The target is a bacterial anti-sigma factor antagonist: MSNFSVHSRAAHSAHDVAVHVLDLEGELDAHTASDLEAAFEQCRAEDHHHIIVNGADLDYISSAGLGVFMAYVEDVREAGGDIKIANLKPKVYNVFDLLGFPMLFDIEDTEEEALARFEENAEDAPEPSDAPGENRIA

The starting binder is a nanobody, numbered sequentially along its chain: QWQLVESGGGLVQAGGSLRLSCTASGFIFSIAIMGWYRQTAGNEREWVAFILDSGITNYADSVKGRFTISRDNAKNTVYLQMNSLKPEDTAVYYCAAVPDDGDNEAHWGQGTPVTVSS

Folding the sequences together gives this model.
Amino acid sequence: MSNFSVHSRAAHSAHDVAVHVLDLEGELDAHTASDLEAAFEQCRAEDHHHIIVNGADLDYISSAGLGVFMAYVEDVREAGGDIKIANLKPKVYNVFDLLGFPMLFDIEDTEEEALARFEENAEDAPEPSDAPGENRIA
Amino acid sequence: QWQLVESGGGLVQAGGSLRLSCTASGFIFSIAIMGWYRQTAGNEREWVAFILDSGITNYADSVKGRFTISRDNAKNTVYLQMNSLKPEDTAVYYCAAVPDDGDNEAHWGQGTPVTVSS
Repeated sequence: MSNFSVHSRAAHSAHDVAVHVLDLEGELDAHTASDLEAAFEQCRAEDHHHIIVNGADLDYISSAGLGVFMAYVEDVREAGGDIKIANLKPKVYNVFDLLGFPMLFDIEDTEEEALARFEENAEDAPEPSDAPGENRIA
Repeated sequence: QWQLVESGGGLVQAGGSLRLSCTASGFIFSIAIMGWYRQTAGNEREWVAFILDSGITNYADSVKGRFTISRDNAKNTVYLQMNSLKPEDTAVYYCAAVPDDGDNEAHWGQGTPVTVSS
């Protein structure tokens, strides 16, 4: 029986870029991958496209967990954002590194560094329009 | 006690093809992450490709379009089909596995040498 949770929060940005942080805790495996999927779906529904996944309390990752990252990153990038990863424990980082994930994702030692990566790139990202008013008057 | 055994390496001319195999035992292969790495003399191992149990794959830029990773869970085997080989593909190729068994430790094969002559 695996324990896993995802906690959502907003993060502060020096350039007023909205960044959403997903704090992972426990073991991300085939039994718990759907919780991370639900968190990414919630980000999509709320138009949060600048996402940091904070792995400071992530103890384990399986193929199923890695697959969730792969499944969502293209959609997020097509919306003008990115999924960045921060604070991975060394054992979990080694799995990402062995699989070439640093070539696929920005993986930073700290959340502050991951935030800075968004600030460096945020001025080129398109912002989504306000979803409630799709019939905008102007 | 797990084991990974690579095979299929050898000498091939530039432009040729080789198919590497890696047969696994001692862990549940069907849920393991499998990958290929390579190492040239005096350099660190470099990632070549991975394949998840779901079938999701990815490749280093230097091999995209030329190499294909695949798996056959019935045979506990991962493959690397290497086409359009170049002299810079010369290396010892290693199979790696990360079993889904709760500890996130990678397991390595002994390596199979590949030499691509110009």

All structures and binding outcomes here are computed predictions, not assay measurements.

## Step 1: Asn104

With binder asparagine 104 mutated to phenylalanine, the predicted hold on the target is essentially unchanged. The ring keeps contact with target Tyr60 and Val95, loses Lys91, and trades a hydrogen bond to the Ile61 backbone for packing. A new bond from binder Asp100 to the target Ser63 backbone may compensate. The starting design remains the parent sequence, the best so far, on which the next step builds.

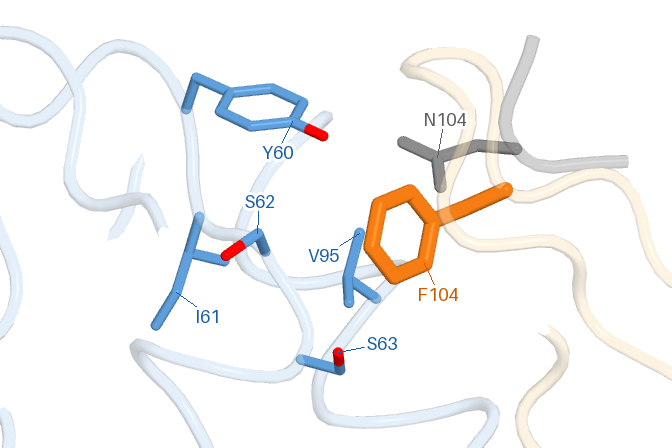
Asparagine 104 (gray, overlaid on the new pose) to phenylalanine (orange), with target Tyr60, Ile61 and Val95 (blue). Each close-up shows one of several predicted models, with close polar atoms joined by dashes; the description keeps to bonds found in a majority of the models.

## Step 2: Asn58

The asparagine 58 to arginine mutant should bind much as the parent sequence does. Asparagine grazes target Met70 and Leu104, whereas the longer arginine rests against Met70. Elsewhere, binder Asn104 loses contact with target Lys91. The mutation is dropped.

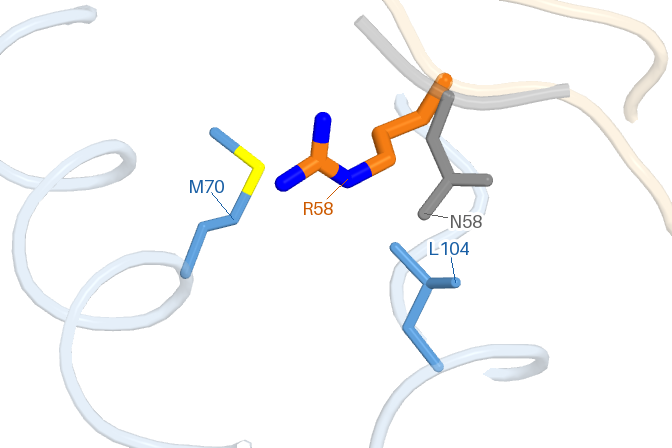
Asparagine 58 to arginine, with target Met70 and Leu104.

## Step 3: Phe50 and Asp103

A variant combining phenylalanine 50 to methionine with aspartate 103 to threonine is compared with the parent sequence, and its predicted binding is better. Methionine retains target Leu99 and Phe101 but gives up Met70. Aspartate brushes target Tyr60 and Lys91, the uncharged threonine only Tyr60. These contacts do not explain the gain. Both mutations are kept.

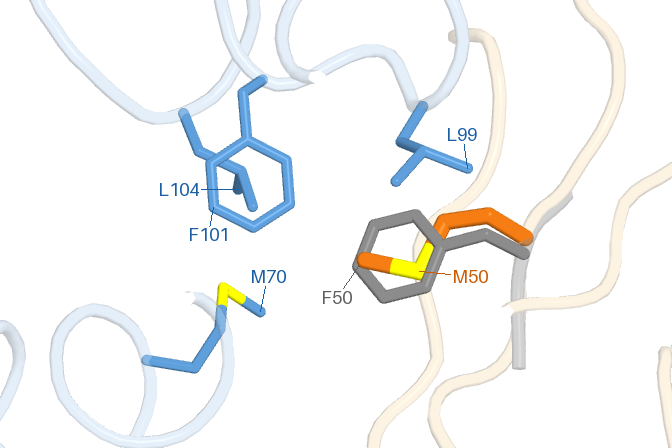
Phenylalanine 50 to methionine, with target Met70, Leu99 and Phe101.

## Step 4: Ile31 and Ile33

As for isoleucine 31 to leucine with isoleucine 33 to leucine, modelled binding is scarcely affected. Position 31 still skims target Ser63, and position 33 still lies against Ser63, Leu66 and Leu99. Binder Met50 now reaches target Met70, without evident benefit. The pair is set aside.

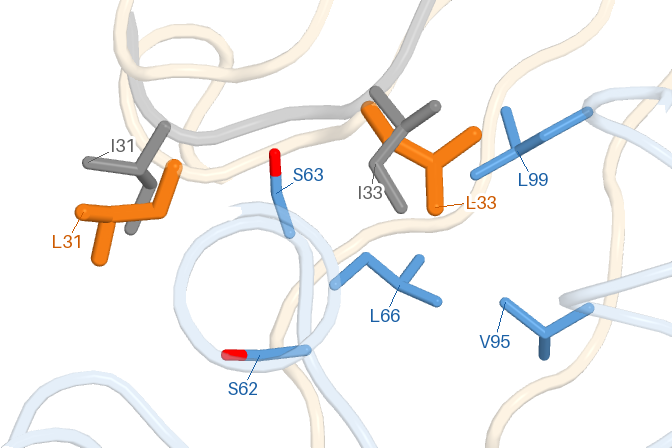
Isoleucines 31 and 33 to leucine, with target Ser63, Leu66 and Leu99.

## Step 5: Ile31

The binder bearing only isoleucine 31 to leucine is predicted to outperform the parent sequence. The contacts offer no reason: either side chain hardly meets target Ser63, binder Met50 loses target Phe101, and binder Asp101 and Gly102 lose backbone hydrogen bonds to target Tyr60. Comparison with step 4 suggests that leucine at 33 cancels the benefit. Leu31 is kept.

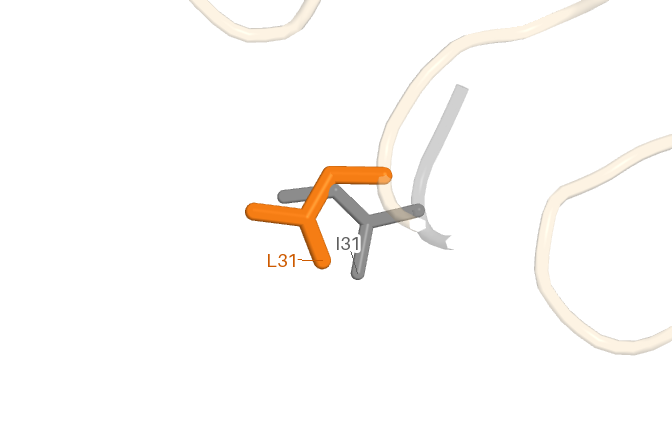
Isoleucine 31 to leucine, with no target residue near enough to draw.

## Step 6: Val98

With valine 98 to isoleucine in CDR3, computed engagement of the target intensifies. The side chain shifts its contact from target Leu98 to Val95, while binder Tyr37 loses a hydrogen bond to the target Asp97 backbone. The extra carbon may fit this hydrophobic helical surface better. Ile98 joins the parent sequence.

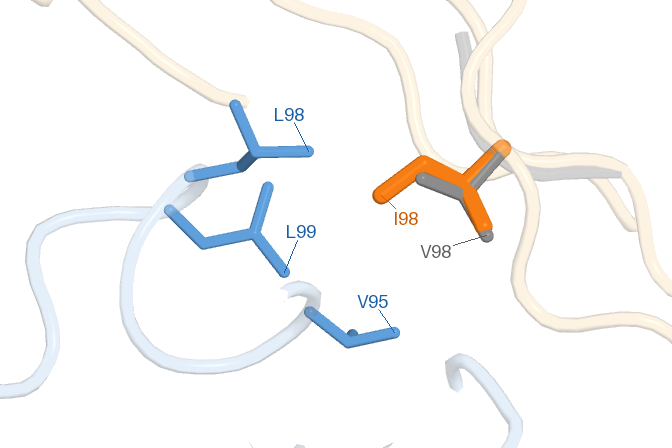
Valine 98 to isoleucine, with target Val95, Leu98 and Leu99.

## Step 7: Gly102 and Asn104

With glycine 102 to tryptophan and asparagine 104 to tyrosine, the predicted hold loosens sharply. Both positions keep their contacts, and tryptophan adds target Glu27 and Tyr60. In CDR2, however, Leu52 loses target Leu66, and Asp53 loses packing and a backbone hydrogen bond with target Ser63. Bulk in one loop may unseat another. Neither mutation is kept.

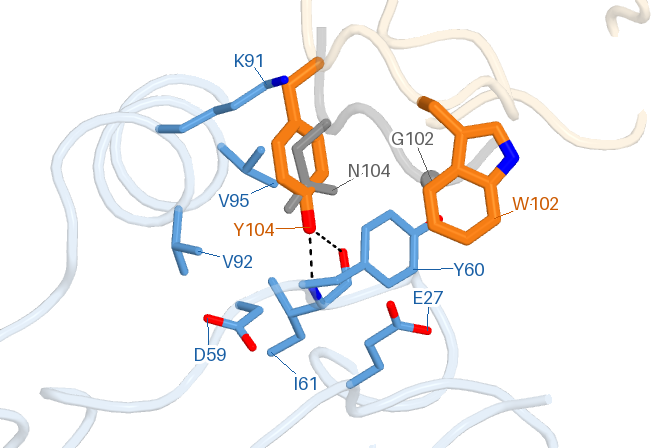
Glycine 102 to tryptophan and asparagine 104 to tyrosine, with target Glu27, Tyr60 and Lys91.

## Step 8: Asp100 and Asn104

The mutant with aspartate 100 to isoleucine and asparagine 104 to valine is expected to bind far less avidly than the parent sequence. The original residues hydrogen-bond to target Tyr60 and the Ile61 backbone, respectively, which hydrocarbon side chains cannot do. That explanation is tentative, because the mutant cannot be placed reliably on the target. It is discarded.

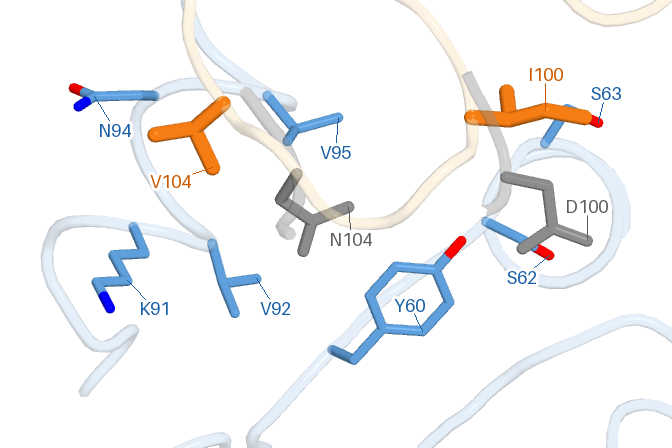
Aspartate 100 to isoleucine and asparagine 104 to valine, with target Tyr60, Lys91 and Val95.

## Step 9: Gly102 and Thr103

Glycine 102 to glutamate with threonine 103 to asparagine is weighed against the parent sequence, and its computed binding is far worse. Position 102 keeps its backbone hydrogen bond to target Lys91, and 103 loses only a faint touch on target Tyr60. The contacts explain little, though the loop may need glycine's flexibility. Both are dropped.

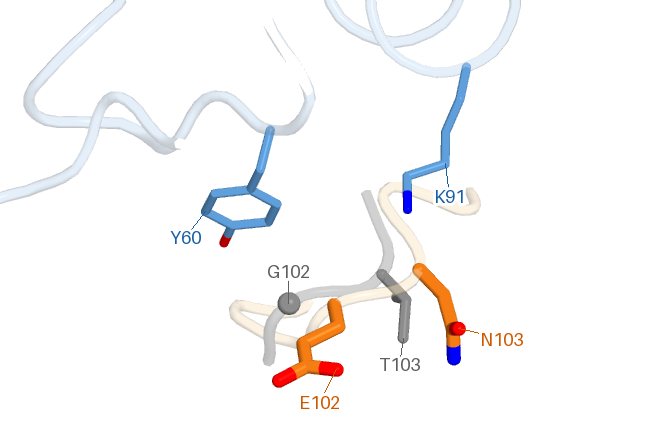
Glycine 102 to glutamate and threonine 103 to asparagine, with target Tyr60 and Lys91.

## Step 10: Ile28

For isoleucine 28 to threonine, predicted binding is about the same. Neither side chain at this CDR1 position makes lasting contact with the target, which probably explains the indifference. The parent sequence stands.

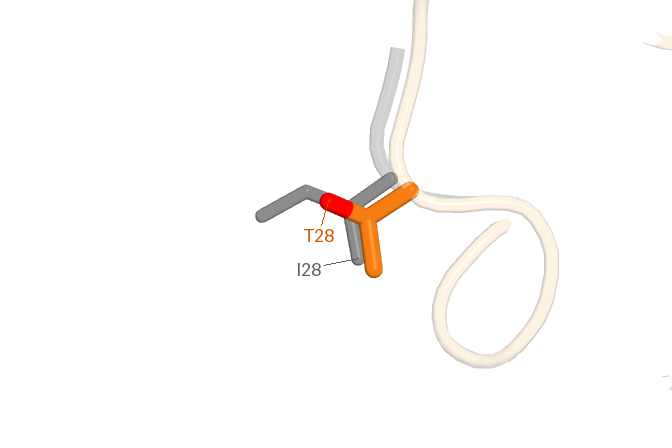
Isoleucine 28 to threonine, with no target residue near enough to draw.

## Step 11: Met50 and Glu105

The binder bearing methionine 50 to phenylalanine and glutamate 105 to arginine outperforms the parent sequence in the prediction. The restored ring adds target Phe101 to its contacts with Met70 and Leu99, while position 105 reverses charge without steadily touching the target in either form. Aromatic packing may help, but step 3 improves with the opposite swap, and neither step isolates position 50. Both mutations are kept.

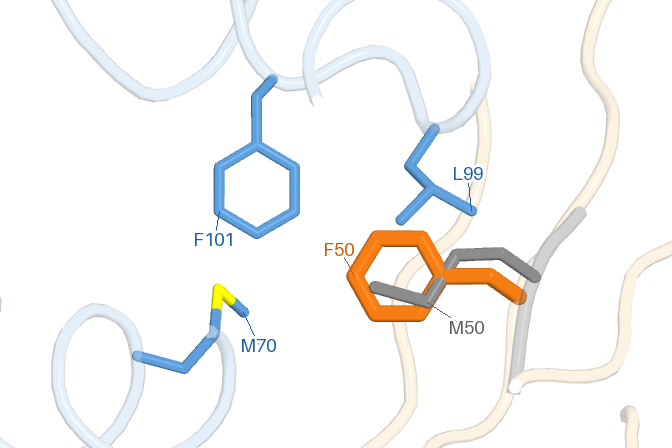
Methionine 50 to phenylalanine, with target Met70, Leu99 and Phe101.

## Step 12: Ile33 and Thr103

With isoleucine 33 to phenylalanine and threonine 103 to methionine, modelled engagement wanes steeply. The ring reaches beyond target Ser63 and Leu99 to Ser62, Leu66 and Val95, while position 103 stays peripheral. More contact need not mean a better fit: the ring may crowd the interface, or methionine may disturb CDR3. Neither is retained.

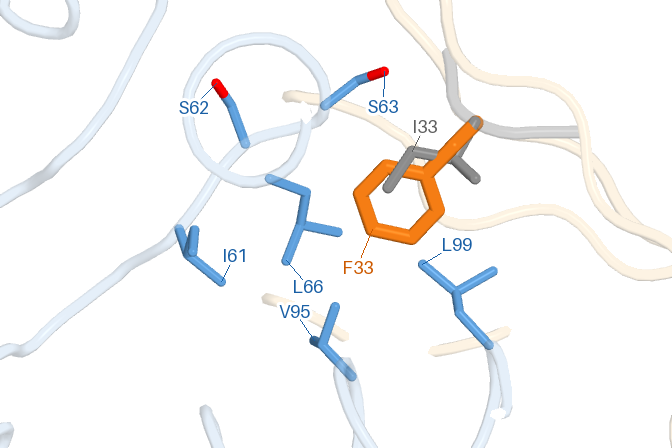
Isoleucine 33 to phenylalanine, with target Ser63, Leu66, Val95 and Leu99.

## Step 13: Asn104

With asparagine 104 to glutamine, the predicted hold loosens. The longer amide adds a hydrogen bond to the target Asp59 backbone but leaves target Lys91, which also loses its bond to the binder Gly102 backbone. Asparagine's shorter reach may seat the loop better, and it stays.

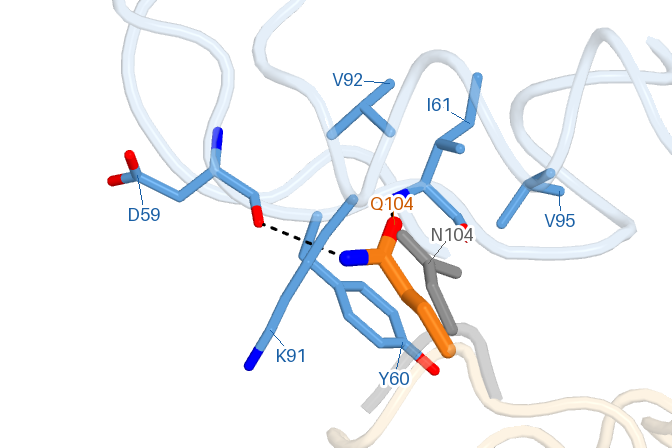
Asparagine 104 to glutamine, overlaid, with target Asp59, Ile61 and Lys91.

## Step 14: Asn104 and Ala106

The mutant with asparagine 104 to glutamine and alanine 106 to leucine is expected to bind far less avidly than the parent sequence. The same contacts with target Lys91 disappear. Leucine presses on target Leu98, which alanine only grazes, and binder Tyr37 and Trp108 lose their packing there. Since glutamine alone costs less, leucine probably adds harm by displacing these framework rings. The pair is rejected.

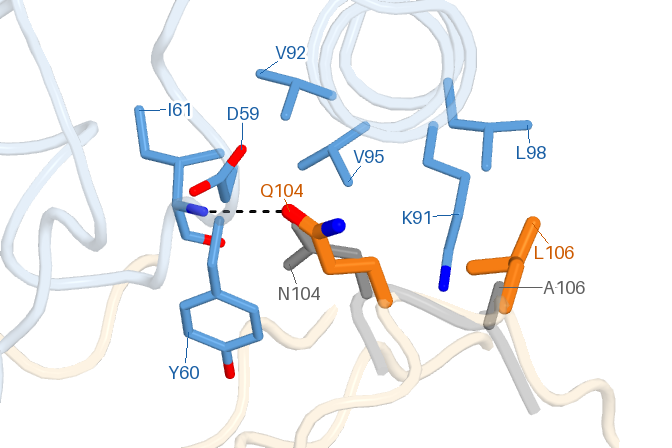
Asparagine 104 to glutamine and alanine 106 to leucine, with target Tyr60, Lys91 and Leu98.

## Step 15: Leu52 and Thr103

Leucine 52 to valine with threonine 103 to isoleucine is set against the parent sequence, and its predicted binding is far worse. The shorter valine exchanges target Leu66 for Ser63, while binder Asp53 loses its packing and backbone hydrogen bond there. These losses may outweigh a new backbone bond from binder Ile103 to target Lys91, though either mutation could be responsible. Neither is kept.

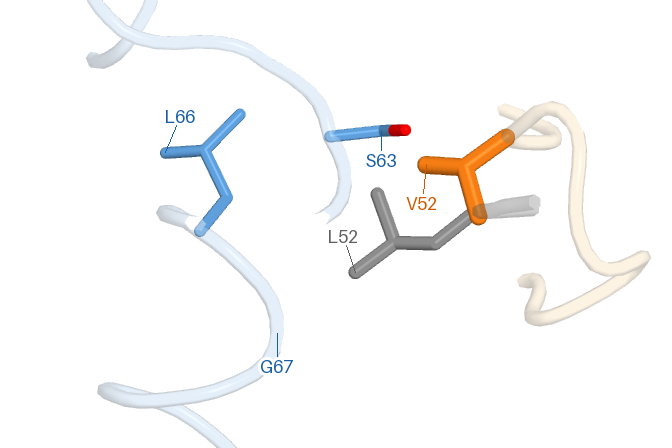
Leucine 52 to valine, with target Ser63, Leu66 and Gly67.

## What the predictions favor

The best design carries isoleucine 31 to leucine, valine 98 to isoleucine, aspartate 103 to threonine and glutamate 105 to arginine. It is predicted to bind far better than the start: QWQLVESGGGLVQAGGSLRLSCTASGFIFSLAIMGWYRQTAGNEREWVAFILDSGITNYADSVKGRFTISRDNAKNTVYLQMNSLKPEDTAVYYCAAIPDDGTNRAHWGQGTPVTVSS

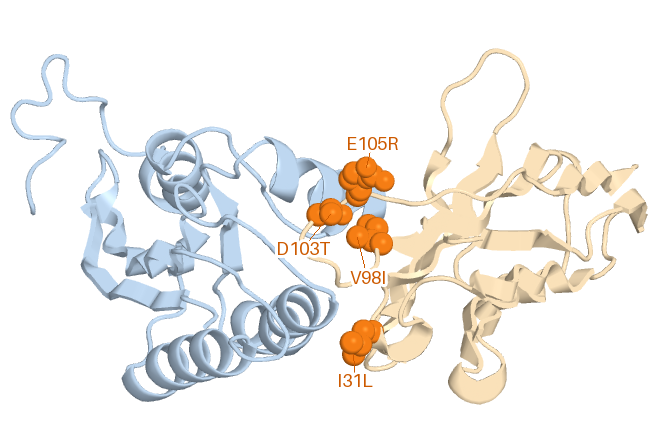
The final complex, with the target pale blue, the binder pale orange and changed side chains as orange spheres.

The predictions favor hydrophobic side chains against the target's helices. Binder Ile33, Trp47 and Phe50 share target Leu99, binder Leu52 covers target Leu66, and binder Tyr37, Trp108 and, in this final model, Ile98 meet target Leu98. Beside this patch they favor hydrogen bonds: binder Asp53 to target Ser63, Asp100 to Tyr60, the Gly102 backbone to Tyr60 and Lys91, and Asn104 to the Ile61 backbone.

At the binder's periphery, Leu31 helps for no visible reason, while Thr103 and Arg105 are supported only as members of pairs. The predictions argue against glutamine at 104 and bulk at 106. Less certainly, since the mutations come paired, they discourage enlarging Ile33, shortening Leu52, replacing Gly102 or Thr103, and making both Asp100 and Asn104 hydrophobic. Added contact tends not to pay when the existing contacts with target Ser63, Lys91 or Leu98 give way.